Point mutations in an antibody Fv modelled against a bacterial carrier domain

The target is a carrier domain-containing protein from the Terrabacteria group, and the sequence used may be one domain of it. The binder is an antibody Fv.

Target sequence: MKKDEFINTIKEALQRDGELTEDMVLAELEEWDSLAALSIIAIFDKYFSIKYKYNDISKLYNIGDLIKLANGKLE

Starting heavy (VH) and light (VL) chains: VH: QVQLVESGPEMRKPGESLKISCKTSGYIDPFQRIAWVRQLPGKGLQWMGIILPLNGHARYHPSVQGHVTMSTDSSLTTAYLQWSSLKASDTGIYYCARRSPGSESRYAFESWGQGTLVTVSS VL: DIQLTQSPDSLAVSLGERATINCKSSQSLLKKTNGKNRLAWYQHKSGQPPKLLFFWASTRASGVSDRFSGSGSGTDFTLTIDNLQAEDVALYYCQHYVDSEYNFGQGTKLEIK

This is the structural model for those sequences.
């Protein structure tokens, strides 16, 4: 999965209208909530076979932190 | 139902510091957000900013950016609004309000504190 | 920045009649992903905190009388109060919640004629 495809997958999980970029702070996204965090956990399991815990995702600062959690599995 | 209880009325002089509080009682959602909304004399409601206690990130309205600081305690149950140097023009009523995550109304302010009167005068 | 302009600034309406308050946004409030408008209405009575009336423009909050209705889309929104009662005397505010901003309109004062 390419980085752009991953970011778009996250954007769809958030149900966000606007652009999603690496430097965007999760807390500033109106869509960022517990359901979003759980959806992202499911994305990591489905596409990368990585099982993150709730607190691994819920306490992240920005979109770039999500990309780092892909741990080099992005193209 | 979540209840928000604010600290009591405050009287200060220009240049003094002040920290007021908003305590959430009842169920605490880790993604709840606390907003501060003020009403200055003869004015309508003004949104000042919003904080996510989970990671301490705050977003400020430009008109108060650099003048106030929002924060939370380590238990994530109490939000604070703080001035390092009050102005007479800060006199007004300060409400805290909660975004209630996980509901249809999750983007709106359904729960409000009773308001804190702040009087700043010589 | 999104600007909300309410009209009128104040109005007086006879008991039992209809009050109409308008809110105009400088930009569309439509959230394309869900088809709903990011607008709320609040009632603010003296000595009390504000009370949420509507969210998503037209969805009634819990405990709000069916005499109240919210309508409109895009940039033009309306709060309607049918069969006006004495307890409806208050300030009324629209608010947007686009992009983690929560700005209010200037408010509309409603009085009994």
């Amino acid at each position: 999965m390419k980085k752009d495809e991953f970011i778009n997958t996250i954007k769809e999980a958030l149900q966000r209208d606007g652009e999603l970029t690496e430097d965007m702070v999760l807390a500033e996204l109106e869509e960022w909530d517990s359901l979003a965090a759980l959806s992202i956990i499911a994305i990591f399991d489905k596409y990368f076979s990585i099982k993150y815990k709730y607190n691994d995702i819920s306490k992240l600062y920005n979109i770039g932190d999500l990309i780092k959690l892909a741990n080099g599995k992005l193209e | 139902q979540v209840q928000l209880v604010e600290s009591g009325p405050e009287m200060r002089k220009p240049g003094e510091s002040l920290k007021i509080s908003c305590k959430t009682s009842g169920y605490i959602d880790p993604f709840q957000r606390i907003a501060w909304v003020r009403q200055l004399p003869g004015k309508g409601l003004q949104w000042m900013g919003i904080i996510l206690p989970l990671n301490g990130h705050a977003r400020y309205h430009p008109s108060v950016q650099g003048h106030v600081t929002m924060s939370t305690d380590s238990s994530l149950t109490t939000a604070y609004l703080q001035w390092s140097s009050l102005k007479a023009s800060d006199t007004g009523i300060y409400y805290c309000a909660r975004r209630s995550p996980g509901s249809e109304s999750r983007y709106a302010f359904e729960s409000w504190g009773q308001g804190t009167l702040v009087t700043v005068s010589s | 920045d999104i600007q909300l302009t309410q009209s009128p600034d104040s109005l007086a309406v006879s008991l039992g009649e209809r009050a109409t308050i308008n809110c105009k946004s400088s930009q569309s409030l439509l959230k394309k992903t869900n088809g709903k408008n990011r607008l709320a209405w609040y009632q603010h009575k003296s000595g009390q905190p504000p009370k949420l009336l509507f969210f998503w423009a037209s969805t009634r909050a819990s405990g709000v009388s069916d005499r109240f209705s919210g309508s409109g889309s895009g940039t033009d929104f309306t709060l309607t109060i049918d069969n006006l009662q004495a307890e409806d005397v208050a300030l009324y505010y629209c608010q947007h919640y686009v992009d983690s901003e929560y700005n209010f309109g200037q408010g509309t004062k409603l009085e009994i004629k």

The target site includes an acidic stretch from Glu28 to Asp33, a loop from Gln15 to Asp17, and helical surface around Ser34, Ala37 and Tyr54 to Lys59. Numbering is sequential along each chain, and antibody residues are always marked heavy or light. All structures and outcomes here are computed predictions, not measurements. Each variant is made from and compared with the reference, the best design so far, initially the starting Fv.

(1) Heavy p.Arg99Lys, in CDR-H3, is predicted to be tolerated. The arginine hydrogen-bonds to the backbone of target Glu30, whereas lysine forms no lasting contact. That bond appears dispensable here, perhaps because positive charge is retained near the acidic stretch. The reference is unchanged.

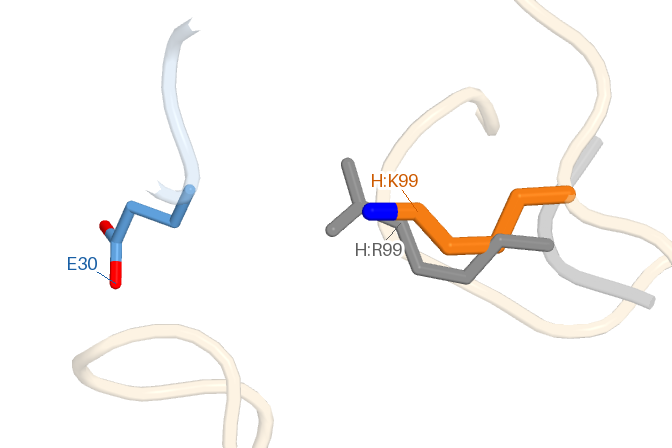
Heavy p.Arg99Lys beside target Glu30, with the old side chain in gray, the new one in orange and target residues in blue. Here and below, any dashes link polar atoms that lie close in one sampled model; the discussion ignores those that don't recur across predictions.

(2) Light p.Arg38Leu, in CDR-L1, leaves predicted affinity about the same. A salt bridge with target Glu30 gives way to a glancing contact, and heavy Arg99 and light Ser100 lose hydrogen bonds to the Glu30 backbone. Heavy Arg59 and light Ser100 gain packing against target Glu28, which may compensate. The mutation is not kept.

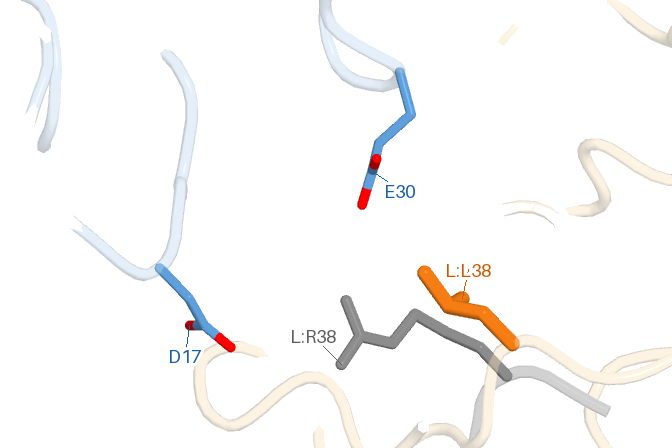
Light p.Arg38Leu with target Asp17 and Glu30.

(3) Heavy p.Glu104Tyr, in CDR-H3, is predicted to strengthen binding greatly. Neither side chain holds a contact with the target, so the effect seems indirect. Light Asp99 gains a salt bridge with target Arg16, and both it and heavy Tyr107 gain hydrogen bonds to the target Glu30 backbone. Light Lys31 and light Ser100 lose bonds to the backbones of target Gln15 and Glu30, respectively. Removing a negative charge may ease the approach to an acidic surface, although the tyrosine could also reshape its loop. This variant becomes the reference.

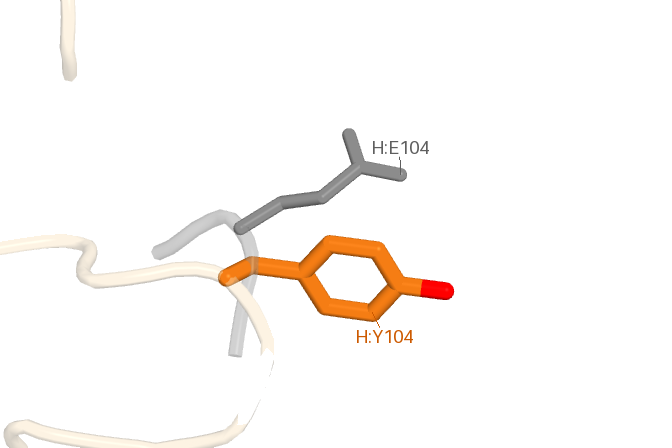
Heavy p.Glu104Tyr, with no target residue near enough to be drawn.

(4) Light p.Thr33Gly, in CDR-L1, is predicted to weaken binding. Threonine lies against target Gln15 and Asp17, hydrogen-bonding to the backbone of the first and to the second through both its side chain and main chain. Glycine keeps only the main-chain bond to Asp17, suggesting that the small hydroxyl-bearing side chain helps secure this target loop.

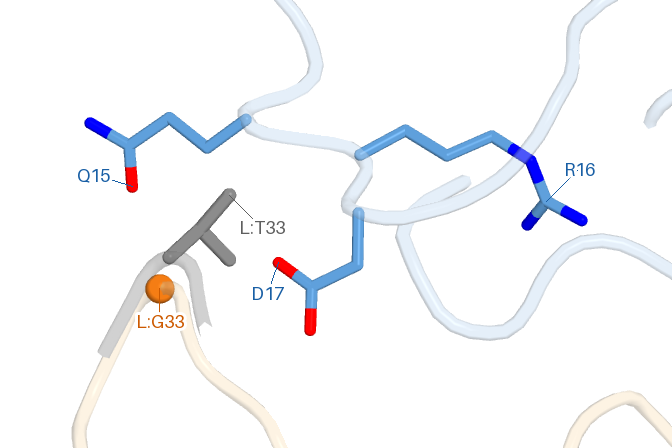
Light p.Thr33Gly with target Gln15, Arg16 and Asp17.

(5) With light p.Lys31His, also in CDR-L1, predicted affinity is much lower. Lysine forms salt bridges with target Glu30 and Glu31. Histidine instead hydrogen-bonds to Glu31 and rests against target Asp17, while light Thr33 loses part of its hold on target Gln15 and Asp17. A new salt bridge from light Arg38 to Asp17 does not compensate. A shorter, largely neutral side chain probably cannot serve both glutamates.

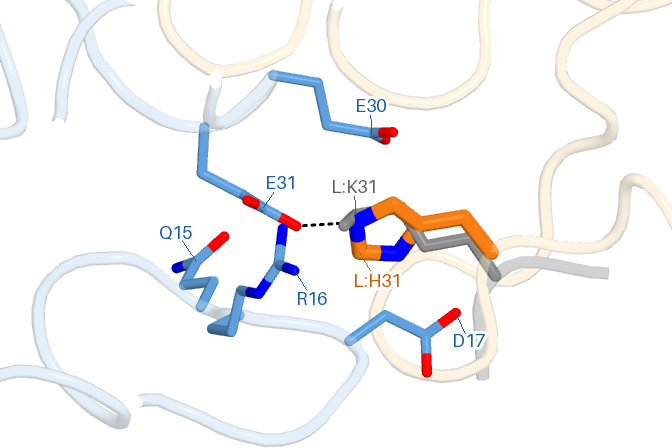
Light p.Lys31His with target Gln15, Arg16, Asp17, Glu30 and Glu31.

(6) Light p.Lys31Tyr is strongly disfavored by the calculation. Again, two salt bridges are reduced to a hydrogen bond with target Glu31, and light Lys32 and light Thr33 lose contacts with target Asp17. Both ring substitutions point to a need for a flexible, positively charged side chain at this position.

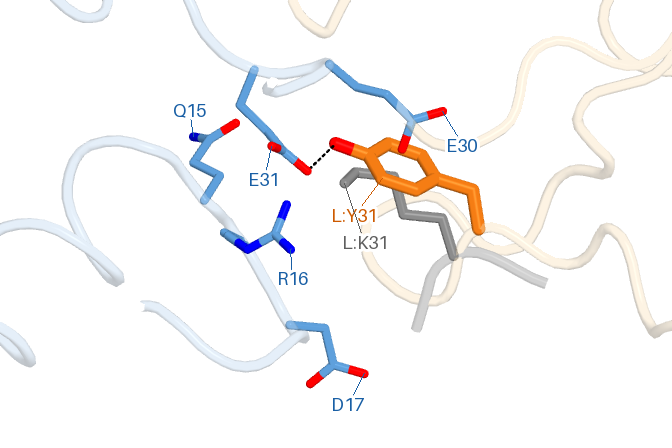
Light p.Lys31Tyr with target Gln15, Arg16, Asp17, Glu30 and Glu31.

(7) The variant carrying light p.Ser100Arg, in CDR-L3, is predicted to bind far worse. Serine sits against target Glu28, and their main chains share a hydrogen bond. Arginine trades that bond for a salt bridge with Glu28, but neighboring light Asp99 loses its salt bridge with target Arg16 and a bond to the target Glu30 backbone. The larger residue may displace the loop, costing more than the new charge pair provides.

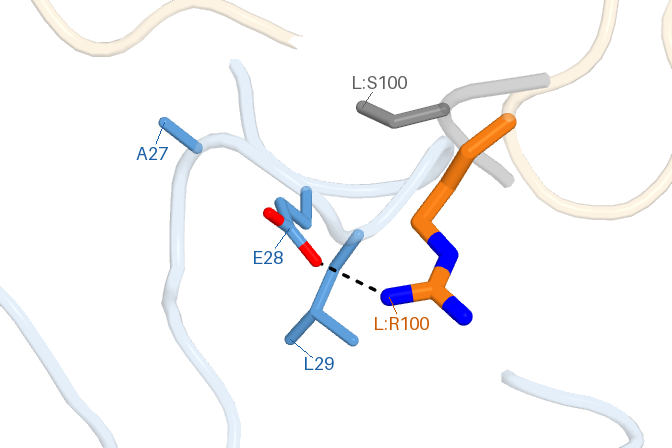
Light p.Ser100Arg with target Ala27, Glu28 and Leu29.

(8) Light p.Arg38Ser is predicted to be highly damaging. Serine retains neither the arginine's packing nor its salt bridge with target Glu30, and light Asp99 again loses its links to target Arg16 and the Glu30 backbone. Since leucine is tolerated in variant 2, bulk may matter more than charge here. However, that variant lacks heavy Tyr104, so the difference in background could also contribute.

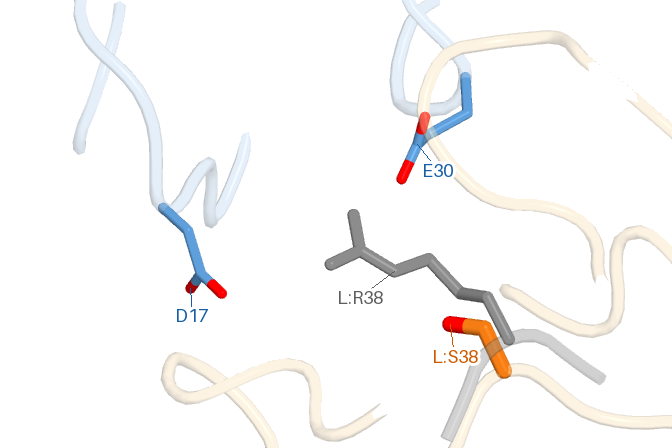
Light p.Arg38Ser with target Asp17 and Glu30.

(9) Light p.Lys32Gly, in CDR-L1, is predicted to weaken binding substantially. The lysine's only contact, a main-chain hydrogen bond to target Asp17, disappears. So do both salt bridges of light Lys31 and the bond from heavy Arg99 to target Glu30. Glycine could in principle make the same main-chain bond, so added loop flexibility or the loss of positive charge is a plausible cause.

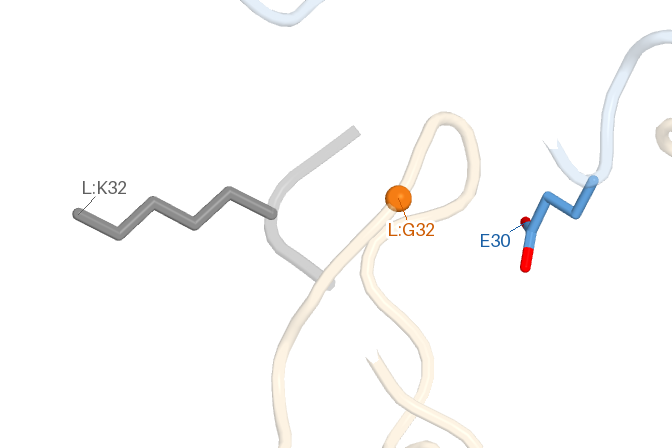
Light p.Lys32Gly with target Glu30, the old binder superimposed on the new pose.

(10) For light p.Tyr97Ser, in CDR-L3, predicted affinity is far lower. Both residues only graze target Glu30, so direct contact does not explain the result. Heavy Arg99 and heavy Tyr107 lose bonds to the Glu30 backbone and light Asp99 loses target Arg16, although light Lys31 and light Ser100 each regain a hydrogen bond. The aromatic ring may support the surrounding loops.

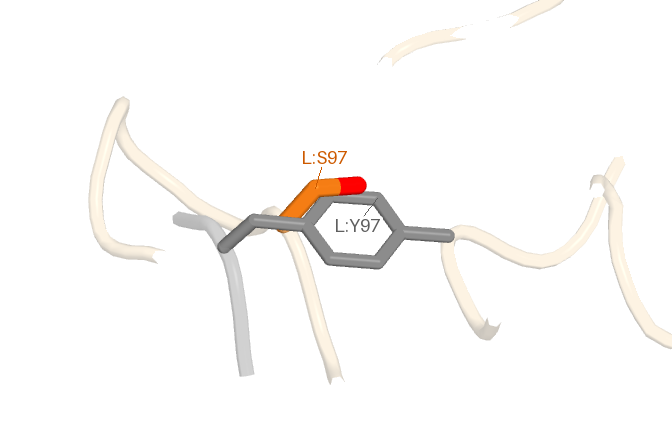
Light p.Tyr97Ser, with no target residue within drawing range.

(11) Light p.Thr33Pro is heavily disfavored by the calculation. The threonine's bonds to target Gln15 and Asp17 vanish, leaving proline only brushing the target. Light Lys32 also loses its bond to Asp17, and light Lys31 its salt bridge with target Glu31. Proline lacks the hydroxyl, as glycine does, but also lacks a backbone NH and constrains the loop, which may explain its greater cost.

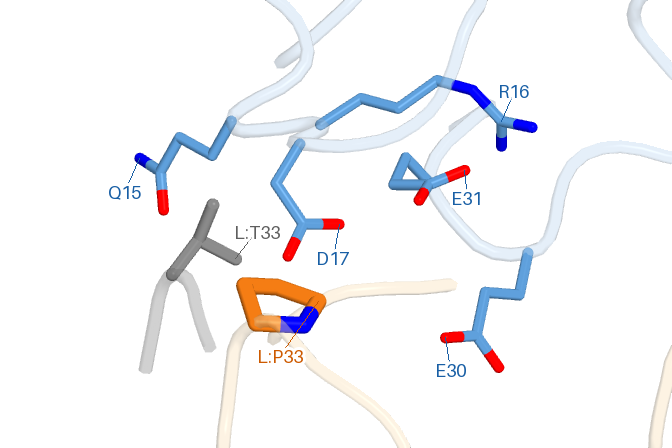
Light p.Thr33Pro with target Gln15, Arg16, Asp17, Glu30 and Glu31.

(12) Heavy p.Leu54Gly, in CDR-H2, is predicted to be advantageous. Leucine lies against target Ser58 and Lys59, which glycine scarcely reaches. In exchange, heavy Asp29 and heavy Pro30 pack against target Tyr54, and Asp29 also hydrogen-bonds to it. Light Ser100 loses its main-chain bond with target Glu28. Removing the leucine may let CDR-H1 settle closer to the target helix. This variant, which retains heavy Tyr104, becomes the reference.

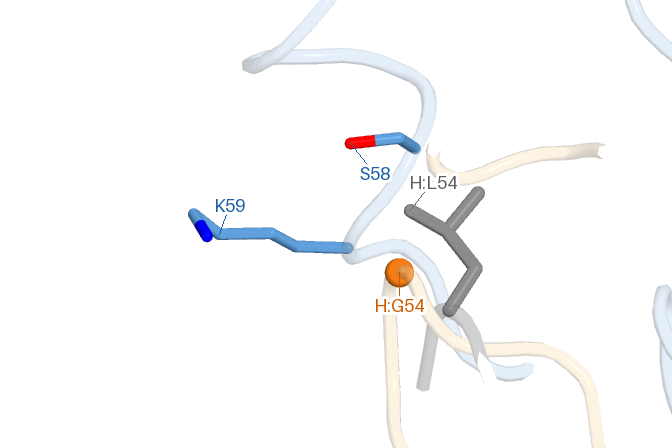
Heavy p.Leu54Gly with target Ser58 and Lys59.

(13) The heavy p.Phe31His variant, altered in CDR-H1, is predicted to bind worse. Phenylalanine nestles among target Trp32, Asp33, Ser34, Ala37, Tyr54, Ile57 and Ser58. Histidine keeps all but Trp32 and adds hydrogen bonds to the backbones of Ser34 and Tyr54, while light Asp99 loses its salt bridge with target Arg16. Despite further polar contacts gained elsewhere, this partly hydrophobic patch appears to prefer a nonpolar ring.

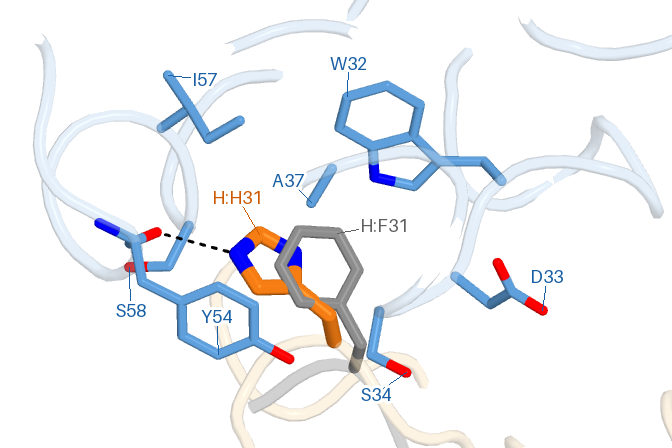
Heavy p.Phe31His with target Trp32, Asp33, Ser34, Ala37, Tyr54, Ile57 and Ser58.

(14) Heavy p.Tyr107Leu, in CDR-H3, is predicted to be neutral. Leucine lies against target Glu30 as tyrosine does, and heavy Gly102 gains a main-chain hydrogen bond to target Ser34. A bulky side chain seems sufficient, with no clear need for the ring or its hydroxyl. The reference keeps tyrosine.

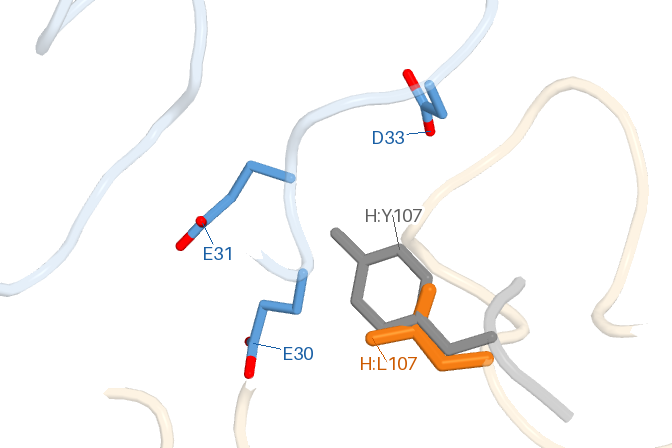
Heavy p.Tyr107Leu with target Glu30, Glu31 and Asp33.

(15) Heavy p.Phe31Gln lowers predicted affinity. Glutamine retains most of the phenylalanine's neighbors and hydrogen-bonds to the backbone of target Asp33, but no longer reaches target Ile57. Light Asp99 again loses its salt bridge with target Arg16. As with histidine, added hydrogen bonding apparently cannot replace the fit of the hydrophobic ring.

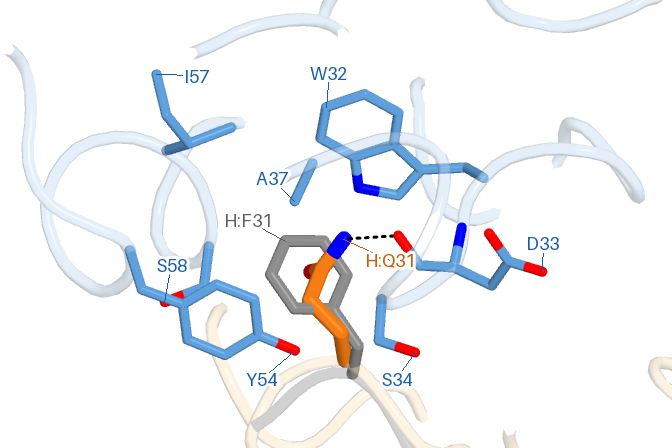
Heavy p.Phe31Gln with target Trp32, Asp33, Ser34, Ala37, Tyr54, Ile57 and Ser58.

(16) Heavy p.Arg33Ile, in CDR-H1, is predicted to be damaging. Arginine hydrogen-bonds to the backbones of target Ala27, Leu29 and Trp32, whereas isoleucine keeps no persistent contact. The long side chain and its multiple donors are probably well matched to this run of backbone carbonyls, and new packing between heavy Arg59 and target Glu28 does not offset the loss.

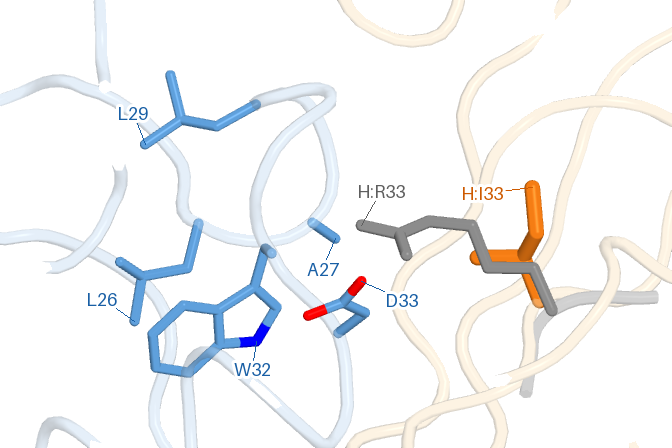
Heavy p.Arg33Ile with target Leu26, Ala27, Leu29, Trp32 and Asp33.

(17) Heavy p.Arg99Leu is disfavored by the calculation. The hydrogen bond to the target Glu30 backbone is lost, and light Asp99 and light Ser100 lose bonds to the backbones of target Glu30 and Ala27, respectively. Lysine also gives up the arginine's bond yet is tolerated in variant 1, so positive charge may be what counts, although the two references differ.

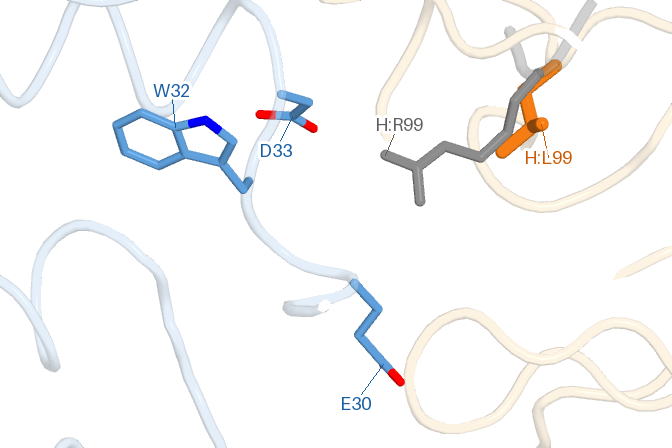
Heavy p.Arg99Leu with target Glu30, Trp32 and Asp33.

(18) Heavy p.Arg106Val, in CDR-H3, has little effect on predicted affinity. This arginine forms a salt bridge with target Asp33 in the starting design but has no stable contact in the reference. Valine has none either, so there is apparently little to lose. The mutation is not kept.

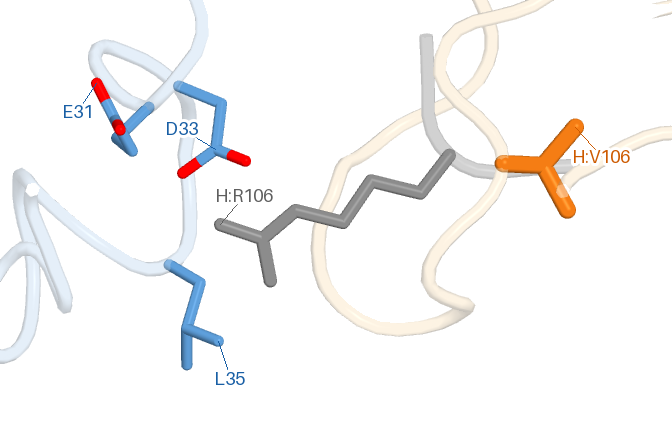
Heavy p.Arg106Val with target Glu31, Asp33 and Leu35.

The best design overall is variant 12, carrying heavy p.Glu104Tyr and heavy p.Leu54Gly. It is predicted to bind far better than the starting Fv, and its interface is modelled with confidence.

Final heavy and light chains: VH: QVQLVESGPEMRKPGESLKISCKTSGYIDPFQRIAWVRQLPGKGLQWMGIILPGNGHARYHPSVQGHVTMSTDSSLTTAYLQWSSLKASDTGIYYCARRSPGSYSRYAFESWGQGTLVTVSS VL: DIQLTQSPDSLAVSLGERATINCKSSQSLLKKTNGKNRLAWYQHKSGQPPKLLFFWASTRASGVSDRFSGSGSGTDFTLTIDNLQAEDVALYYCQHYVDSEYNFGQGTKLEIK

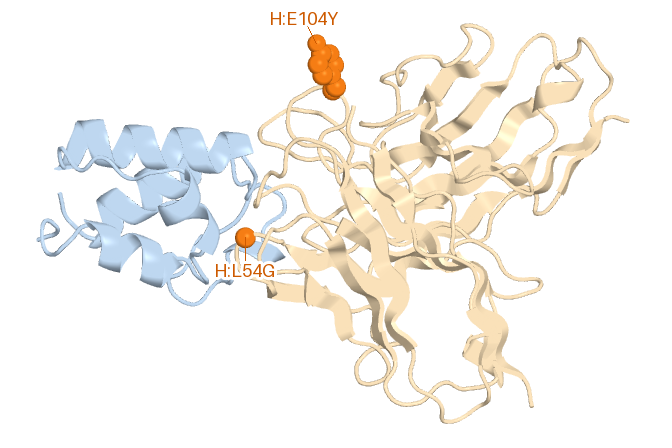
The whole final complex, with the target in pale blue, the binder in pale orange and side chains differing from the start as orange spheres.

Against this target, the predictions favor positive side chains directed at the acidic stretch: lysine at light 31 for target Glu30 and Glu31, arginine at heavy 33 for the backbone of target Ala27, Leu29 and Trp32, and arginine or possibly lysine at heavy 99. They favor phenylalanine at heavy 31, between target Trp32 and Tyr54, and threonine at light 33, beside light Lys32, for the target Gln15 to Asp17 loop. Light 38 and heavy 107 appear to suit bulky residues next to target Glu30, and light Tyr97 seems to provide support. Tyrosine is preferred to glutamate at heavy 104 and glycine to leucine at heavy 54, both apparently through contacts made elsewhere, while heavy 106 accepts valine.

The calculations argue against glycine at light 32 or 33, proline at light 33, rings at light 31, serine at light 38 or 97, polar replacements for heavy Phe31, and aliphatic replacements for heavy Arg33 or Arg99. They also disfavor arginine in place of the small light Ser100, where a new salt bridge comes at the expense of neighboring contacts.